# Tuning a nanobody against a BrnT family toxin

The target is a BrnT family toxin from Synechococcales: MLPLLPFEFEWDDNKCQRTLQDRGFDFGFASQAFSDPEAFRERDTRLEHGEDRVRLYGQIQKKFVVVFYIERQGRLRIISTRRANSREIQAHRQRRTNASDA

The starting nanobody, numbered sequentially along the chain: QVQLQESGGGLVQAGGSLRLSCAASGSISSVLLMGWYRQAPGKQREFVAISGRRFTDYAGSVKGRFTISRDNAKNTVYLQMNSLEPEDTAVYYCNVVTMSGLYWGQGTQVTVSA

Modelled complex:
């Protein structure tokens, strides 16, 4: 019996591996940011080749990350990820606090 | 639209076990993640466990005691909870991430008595 729930994340395996080596976490871990109900997304308008990149700021347990991705044909391709900087973390916490108080 | 139905909650003594289930229905062809969160009275909703493409992860407080699993044929995610402690008392929520957004179940109460 074939699986009924396709896995819709994709990425370059070599880049995922390099990210793990360089930053201590990989794209699999970073994909958890998509489950953050307070995740914030913005379009990256600096694209050189017409790619519709999205920048997602999300929290994974105690870590805050930025995930760069594109959406194509029902799949979500993770391009890169990094830890959020202190300004990005503060902005995320303010959004979470405001949602909780509302 | 994805509809989520949790089951399996209840009252159990410390040291006991429960198995939670969450069945997803509707337009579920693009699931990215399935997981469990919980909320105790007066506290923020917190992460418990998540299953994604070829990985799982757990909150530190439940590692070794809880196990998440999936039945893709039934579009169902499970949470096996062993060695339950009173501090595990909470409403447990199923969460599903799809290409179209986040979906939450109604929650199922788990109460662990001393």
């Amino acid at each position: 019996m074939l699986p009924l729930l396709p896995f819709e994340f994709e990425w370059d395996d070599n880049k995922c591996q390099r990210t793990l080596q360089d930053r201590g976490f990989d794209f699999g871990f970073a994909s958890q940011a998509f489950s953050d109900p307070e995740a914030f997304r913005e379009r990256d308008t600096r694209l050189e080749h017409g790619e519709d990149r999205v920048r997602l700021y999300g929290q994974i347990q105690k870590k805050f990350v930025v995930v760069f991705y594109i959406e194509r044909q029902g799949r979500l391709r993770i391009i890169s990820t990094r830890r959020a900087n202190s300004r990005e973390i503060q902005a995320h916490r303010q959004r979470r606090t405001n949602a909780s108080d509302a | 639209q994805v509809q989520l139905q949790e089951s399996g909650g209840g009252l159990v003594q410390a040291g006991g076990s429960l198995r939670l289930s969450c069945a997803a229905s509707g337009s579920i062809s693009s699931v990215l993640l399935m997981g469990w969160y919980r909320q105790a009275p007066g506290k923020q909703r917190e992460f418990v466990a998540i299953s994604g493409r070829r990985f799982t992860d757990y909150a530190g407080s439940v590692k070794g005691r809880f196990t998440i699993s999936r039945d893709n044929a039934k579009n169902t995610v499970y949470l096996q909870m062993n060695s339950l402690e009173p501090e595990d008392t909470a409403v447990y929520y199923c969460n599903v991430v799809t290409m179209s957004g986040l979906y939450w179940g109604q929650g199922t109460q788990v109460t662990v008595s001393a």

All structures and binding effects here are computed predictions, not experimental findings.

## A59H and V97I

With A59H and V97I, the nanobody is predicted to bind far more weakly than the starting design. A59 in CDR2 has no consistent contact, while V97 in CDR3 rests against F34 and S35 on a target helix. An extra methyl group could crowd that spot, but the mutant cannot be placed reliably, and either mutation could be responsible.

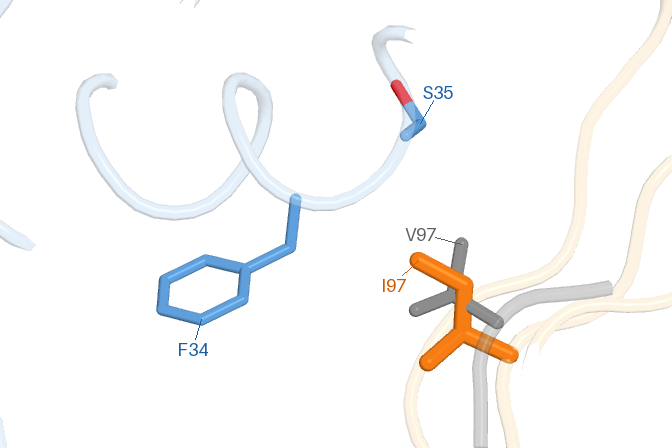
V97I near target F34 and S35, with the variant overlaid on the earlier pose (old side chain gray, new orange, target residues blue). Throughout, dashed lines are the polar contacts of just the one model drawn; the description keeps to bonds found in a majority of the models.

## S29R, S30R and L102G

The predicted effect of S29R, S30R and L102G is weaker binding. The two CDR1 serines only graze target P6 and G74, and L102 in CDR3 leans on target S35 and P37. The candidate adds two bulky positive side chains and removes a hydrophobic one. Its pose is uncertain, so I can't say which matters.

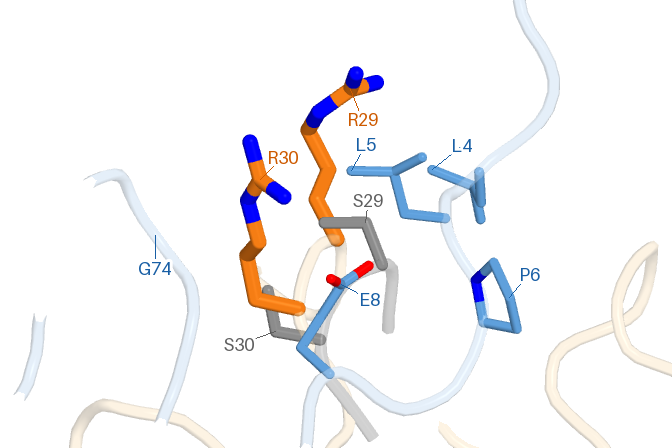
S29R and S30R with target L4, L5, P6, E8 and G74.

## M34W

Against the starting design, M34W is expected to lose on binding. M34 in CDR1 makes no lasting contact with the target, and the tryptophan version gives no trustworthy pose. The large ring may be hard to accommodate in this background, though the contacts offer no explanation.

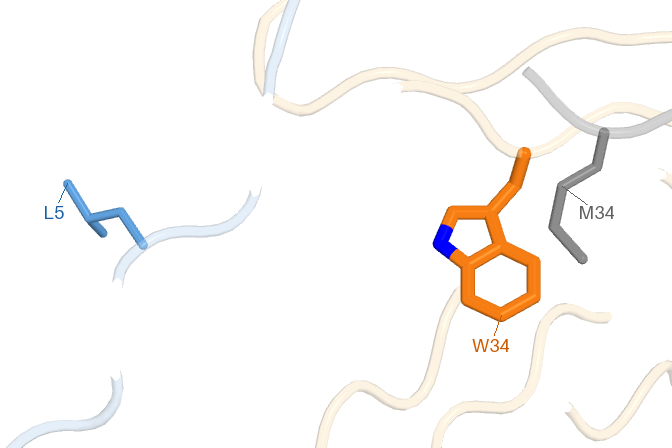
M34W beside target L5.

## I50P and L102N

A nanobody with I50P and L102N is predicted to bind more strongly than the starting design. In CDR3, L102 only rests on target S35 and P37, whereas N102 hydrogen bonds to the backbone of target F34, S35 and D36. An amide plausibly suits the exposed backbone where this helix ends.

In CDR2, proline gives up the contact I50 has with target Q32. Binder R54 gains target W11, while binder V31, L32 and D57 lose their contacts with target L5, E8 and Q32, respectively. This candidate can't divide the credit between the mutations, and both carry forward.

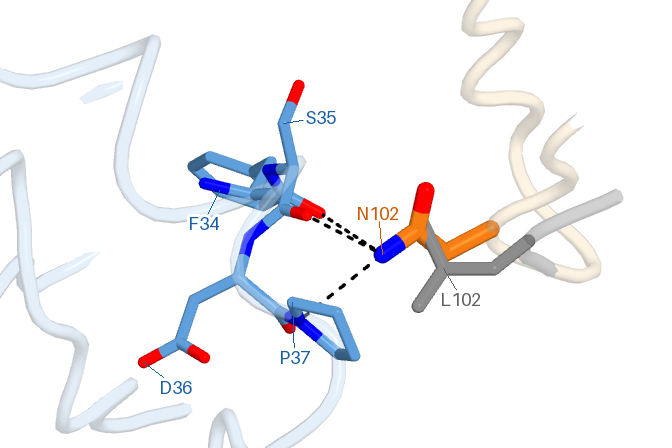
L102N with target F34, S35, D36 and P37.

## S29I, G52I and R54F

The predicted effect of S29I, G52I and R54F is much weaker binding than the best design so far. Binder S29 brushes target F7, and G52 has no stable partner. R54 in CDR2 lies against target E8 and W11 and forms a salt bridge with D13. Phenylalanine cannot pair with that charge, and replacing a glycine may strain the loop, but there is no dependable pose to test either idea.

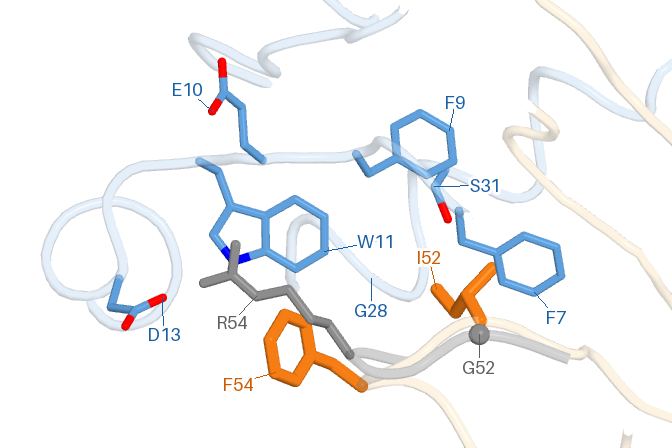
G52I and R54F with target F7, F9, E10, W11, D13, G28 and S31.

## D57F

Against the best design so far, D57F is expected to win on binding by a wide margin. D57 in CDR2 has no steady partner at this point, while F57 lies over G28 and F29 on the target helix. Glycine's lack of a side chain leaves room for a flat ring, and F29 offers an aromatic neighbor, which probably explains the gain.

The framework joins in too: binder F47 reaches target F29 and forms a backbone hydrogen bond with Q61, which binder E46 also touches. Binder L32, R54 and F55 give up target L76, W11 and Q32, respectively. D57F is kept.

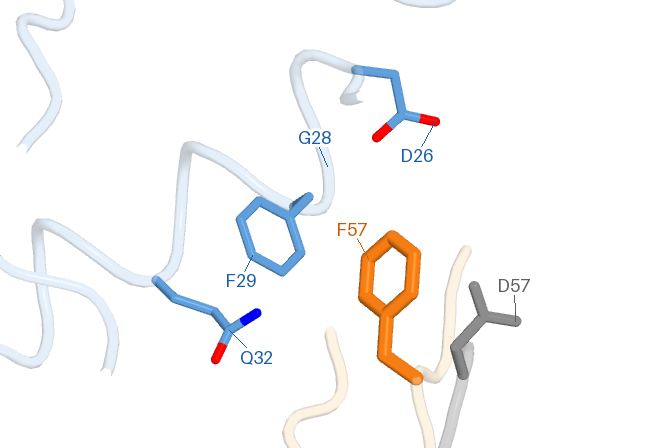
D57F with target D26, G28, F29 and Q32.

## R54F

With R54F alone, the nanobody is predicted to bind far more weakly than the best design so far. Here R54 sits against target E8 and forms a salt bridge with it. F54 finds no consistent contact, and binder L32 regaining target L76 does not compensate. I read this as a position that needs a long, positive side chain to reach the target's acidic residues.

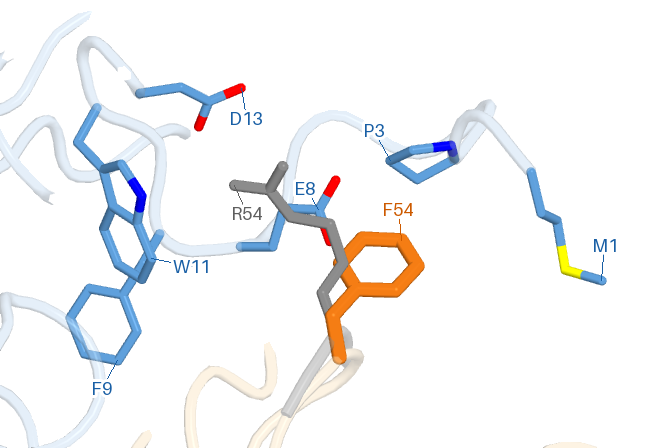
R54F with target M1, P3, E8, F9, W11 and D13.

## S30D and F57A

The modelled effect of S30D and F57A is a large drop in binding. Binder S30 touches target F7, and F57 covers target G28 and F29. Alanine removes the ring, while aspartate puts a charge near a hydrophobic residue. Both could hurt, and the pose is too uncertain to separate them.

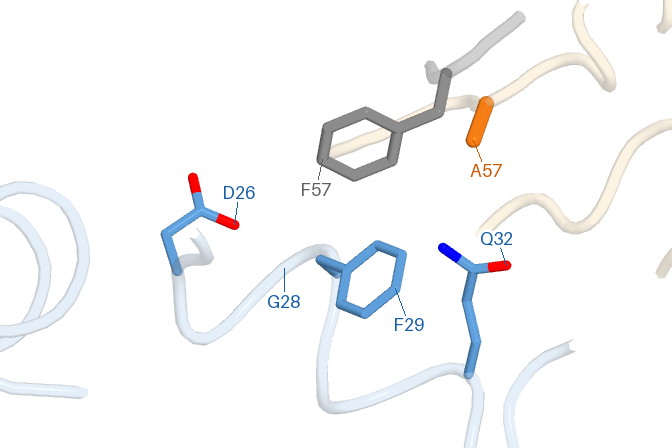
F57A with target D26, G28, F29 and Q32.

## F57Y

Against the best design so far, F57Y is expected to tie on binding. Tyrosine keeps the ring on target G28 and F29 and adds hydrogen bonds to target D26 and the F29 backbone. Those bonds may only repay the cost of taking the hydroxyl out of water, leaving the ring as the useful part. F57 stays.

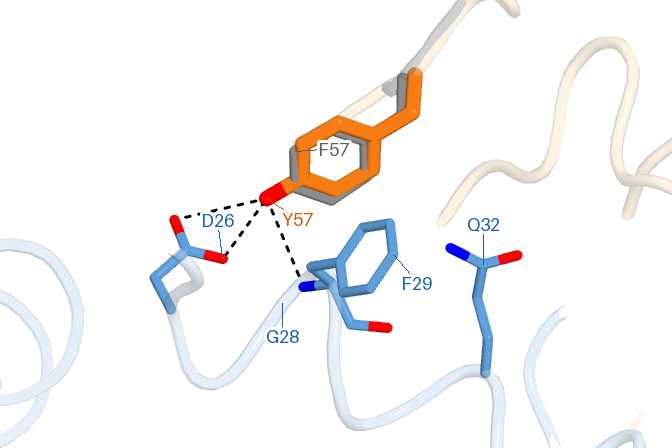
F57Y with target D26, G28, F29 and Q32.

## R53G and M99I

A nanobody with R53G and M99I is predicted to bind about as well as the best design so far. In CDR3, isoleucine touches target G74, R75 and L76 just as methionine does. In CDR2, glycine keeps only a faint contact with target E8, but neighboring R54 gains target W11 and a hydrogen bond to the F9 backbone. That may offset the missing arginine. Neither mutation is kept.

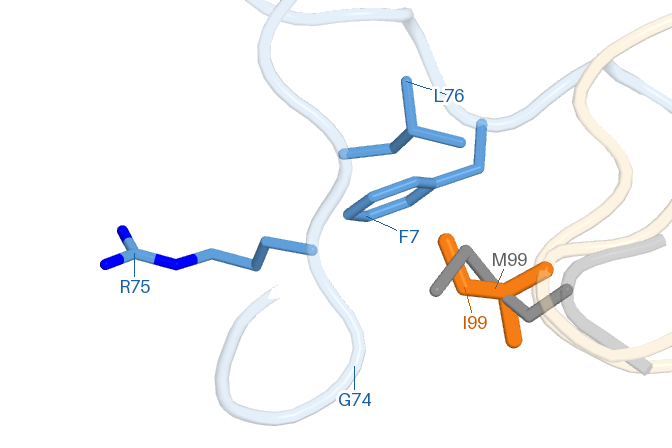
M99I with target F7, G74, R75 and L76.

## S30N, M34W and T56I

The predicted effect of S30N, M34W and T56I is stronger binding. N30 keeps the serine's contact with target F7. Binder M34 and T56 have no steady partners, whereas W34 meets target L5 and I56 meets target L2. Binder R53 also gains a hydrogen bond to the L5 backbone, and framework R70 settles against target P3 and L5.

The candidate appears to grip the target's leucine-rich N-terminal segment with added hydrophobic surface. M34W alone is predicted to hurt the starting design, so any benefit from it would depend on its surroundings. No single mutation can take the credit, and all three carry forward.

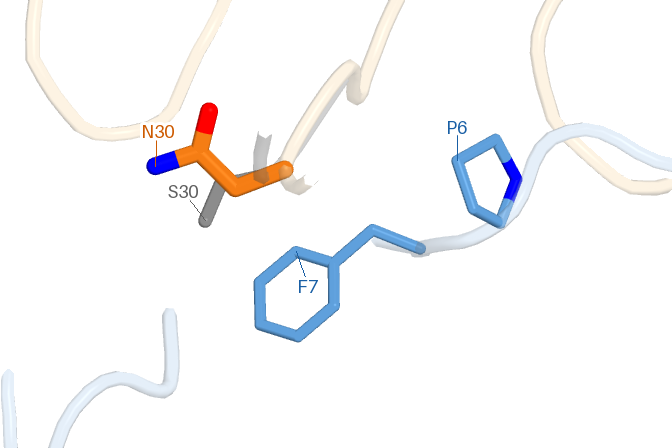
S30N with target P6 and F7.

## L32F, N95D and N102M

Against the best design so far, the combination of L32F, N95D and N102M is expected to lose badly on binding. In CDR1, F32 keeps the leucine's contacts with target F7, E8 and F9 and extends to R75 and L76. In CDR3, D95 preserves the hydrogen bond to target S35 but adds a charge. M102 rests on target S35 and P37 without the asparagine's backbone hydrogen bonds.

Binder E46 and F47 also lose target Q61 and F29, and R53 loses its bond to the L5 backbone. New contacts elsewhere, such as binder F57 with target Q32, don't make up for it. The lost hydrogen bonds are a plausible cause, though no mutation is isolated.

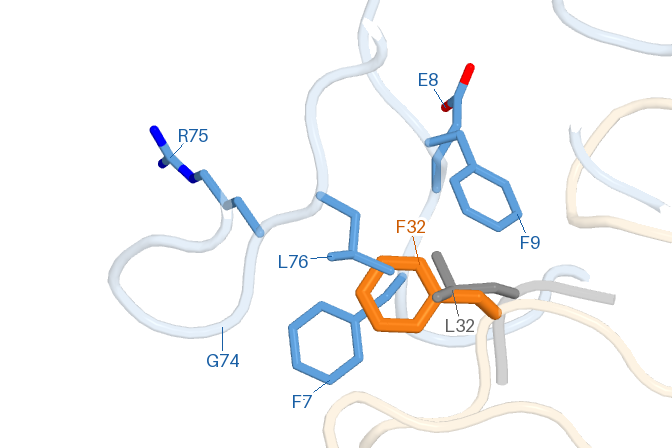
L32F with target F7, E8, F9, G74, R75 and L76.

## L32F, L33A and F55W

With L32F, L33A and F55W, predicted binding is far weaker than for the best design so far. Binder L32 lies along target F7, E8 and F9, L33 also touches F9, and F55 contacts target W11 and G28. Enlarging two side chains and shrinking another may spoil a close fit, but no reliable pose emerges to show it.

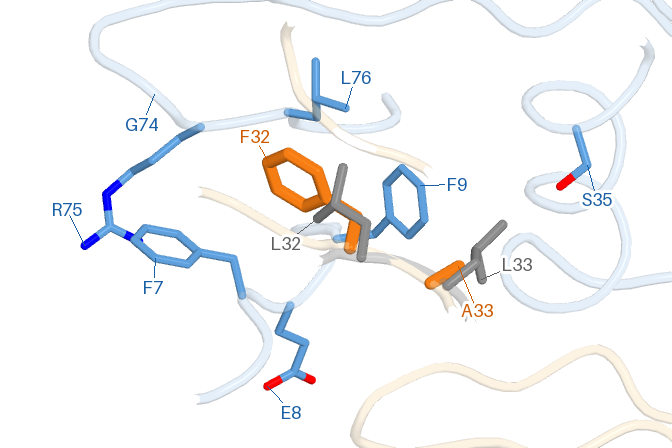
L32F and L33A with target F7, E8, F9, S35, G74, R75 and L76.

## I56F and N95I

The predicted effect of I56F and N95I is much weaker binding. Binder I56 touches target L2, and N95 hydrogen bonds to target S35. Isoleucine's side chain cannot make that bond, and phenylalanine changes the shape presented to L2. With the mutant's placement uncertain, both remain suspects.

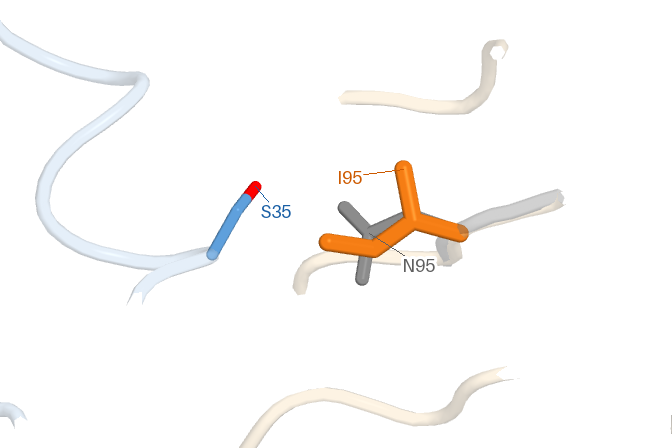
N95I near target S35, with the variant overlaid on the earlier pose.

## P50I

Against the best design so far, reverting with P50I is expected to lose heavily on binding. Both residues now touch target Q32, so the direct contact explains little. Binder Y37 and R54 gain some contact with target S35 and E8, but E46 loses target Q61, and F47 loses both F29 and its backbone bond to Q61. My inference is that compact, rigid proline lets the neighboring framework sit against the target.

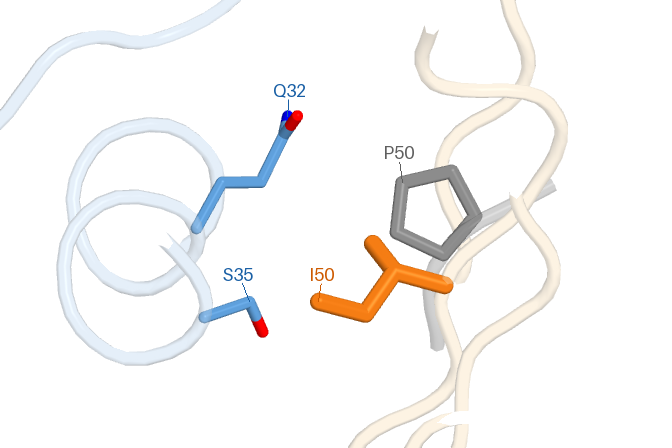
P50I with target Q32 and S35.

## F57N

A nanobody with F57N is predicted to bind more weakly than the best design so far. Asparagine does not hold the ring's contacts with target G28 and F29. Binder F47 also loses F29, and binder L32 and R53 lose target F7 and L4. Gains by binder Y37 and M99, at target S35 and E71, fall short. This supports the idea that position 57 needs an aromatic surface.

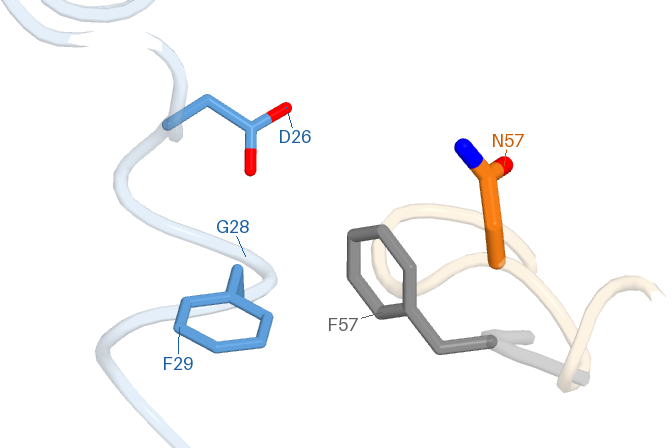
F57N with target D26, G28 and F29.

## V31I and V97M

The computed effect of V31I and V97M is a steep fall in binding. In CDR1, V31 rests on target L5, whereas I31 only skims P6 and F7. In CDR3, M97 keeps target F34 but not S35. Framework Y37 and W104 lose their hydrogen bonds to S35, and F47 loses its bond to target Q61. A longer side chain at 97 may push the helix away, though V31I could contribute too.

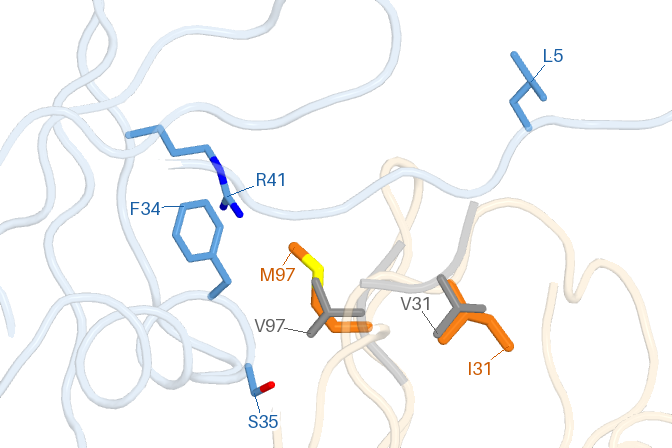
V31I and V97M with target L5, F34, S35 and R41.

## W34V, P50I and F57D

Against the best design so far, the combination of W34V, P50I and F57D is expected to lose on binding by a lot. V34 no longer reaches target L5, and I50 touches target Q32 as proline does. D57 trades the ring's contacts with target G28 and F29 for a hydrogen bond to Q32. Binder Y37, E46 and F47 lose their links to target S35, Q61 and F29, while M99 gains target E71. The result agrees with the single mutations at 50 and 57, so it says little about W34V itself.

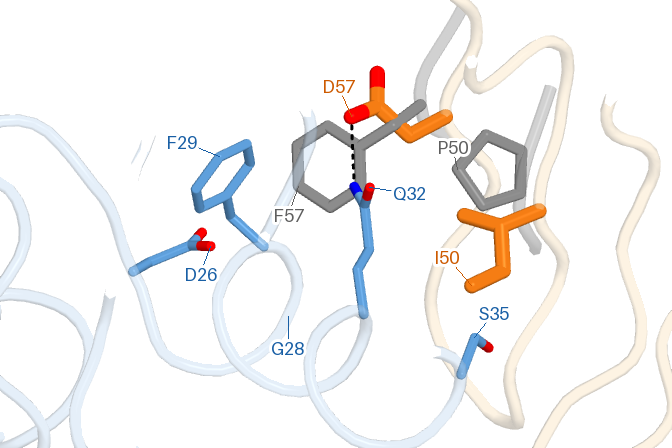
P50I and F57D with target D26, G28, F29, Q32 and S35.

## The final design

The best design overall carries S30N, M34W, I50P, T56I, D57F and L102N. It is predicted to bind far more strongly than the starting nanobody, and its interface is modelled with confidence.

Final sequence: QVQLQESGGGLVQAGGSLRLSCAASGSISNVLLWGWYRQAPGKQREFVAPSGRRFIFYAGSVKGRFTISRDNAKNTVYLQMNSLEPEDTAVYYCNVVTMSGNYWGQGTQVTVSA

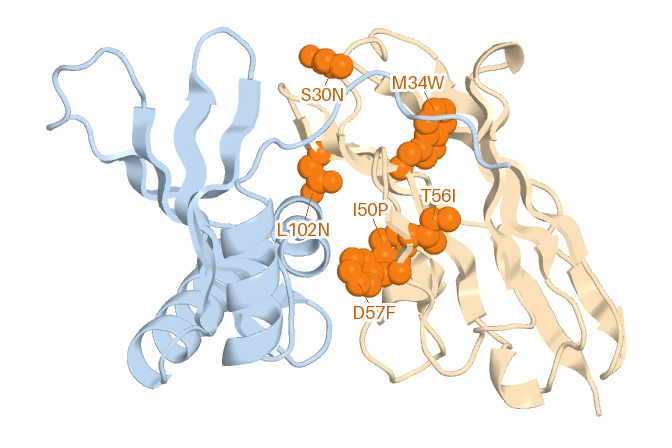
The whole final complex, with the target pale blue, the binder pale orange and side chains that differ from the start as orange spheres.

## What this target wants from a binder

The predictions most clearly favor three things in CDR2. Position 57 wants phenylalanine or tyrosine over target G28 and F29. Position 54 does well with arginine, which pairs with target E8. Proline at 50 beats isoleucine, apparently by helping framework E46 and F47 reach target Q61.

Around target F34 and S35, the predictions favor compact V97 surrounded by hydrogen-bonding partners: binder Y37, N95, N102 and W104. Along the target's N-terminal segment, from L2 to F9, they favor hydrophobic cover from binder V31, L32, L33, W34 and I56. Both preferences rest mostly on combined mutations, so they are less certain. Binder R53 and M99 seem more flexible, at least when changed together.

Avoid small or non-aromatic polar residues at 57, phenylalanine at 54 and isoleucine at 50. Be wary of adding bulk at 32 or 97, or removing the polar groups at 95 and 102, since every candidate that does so is predicted to bind more weakly.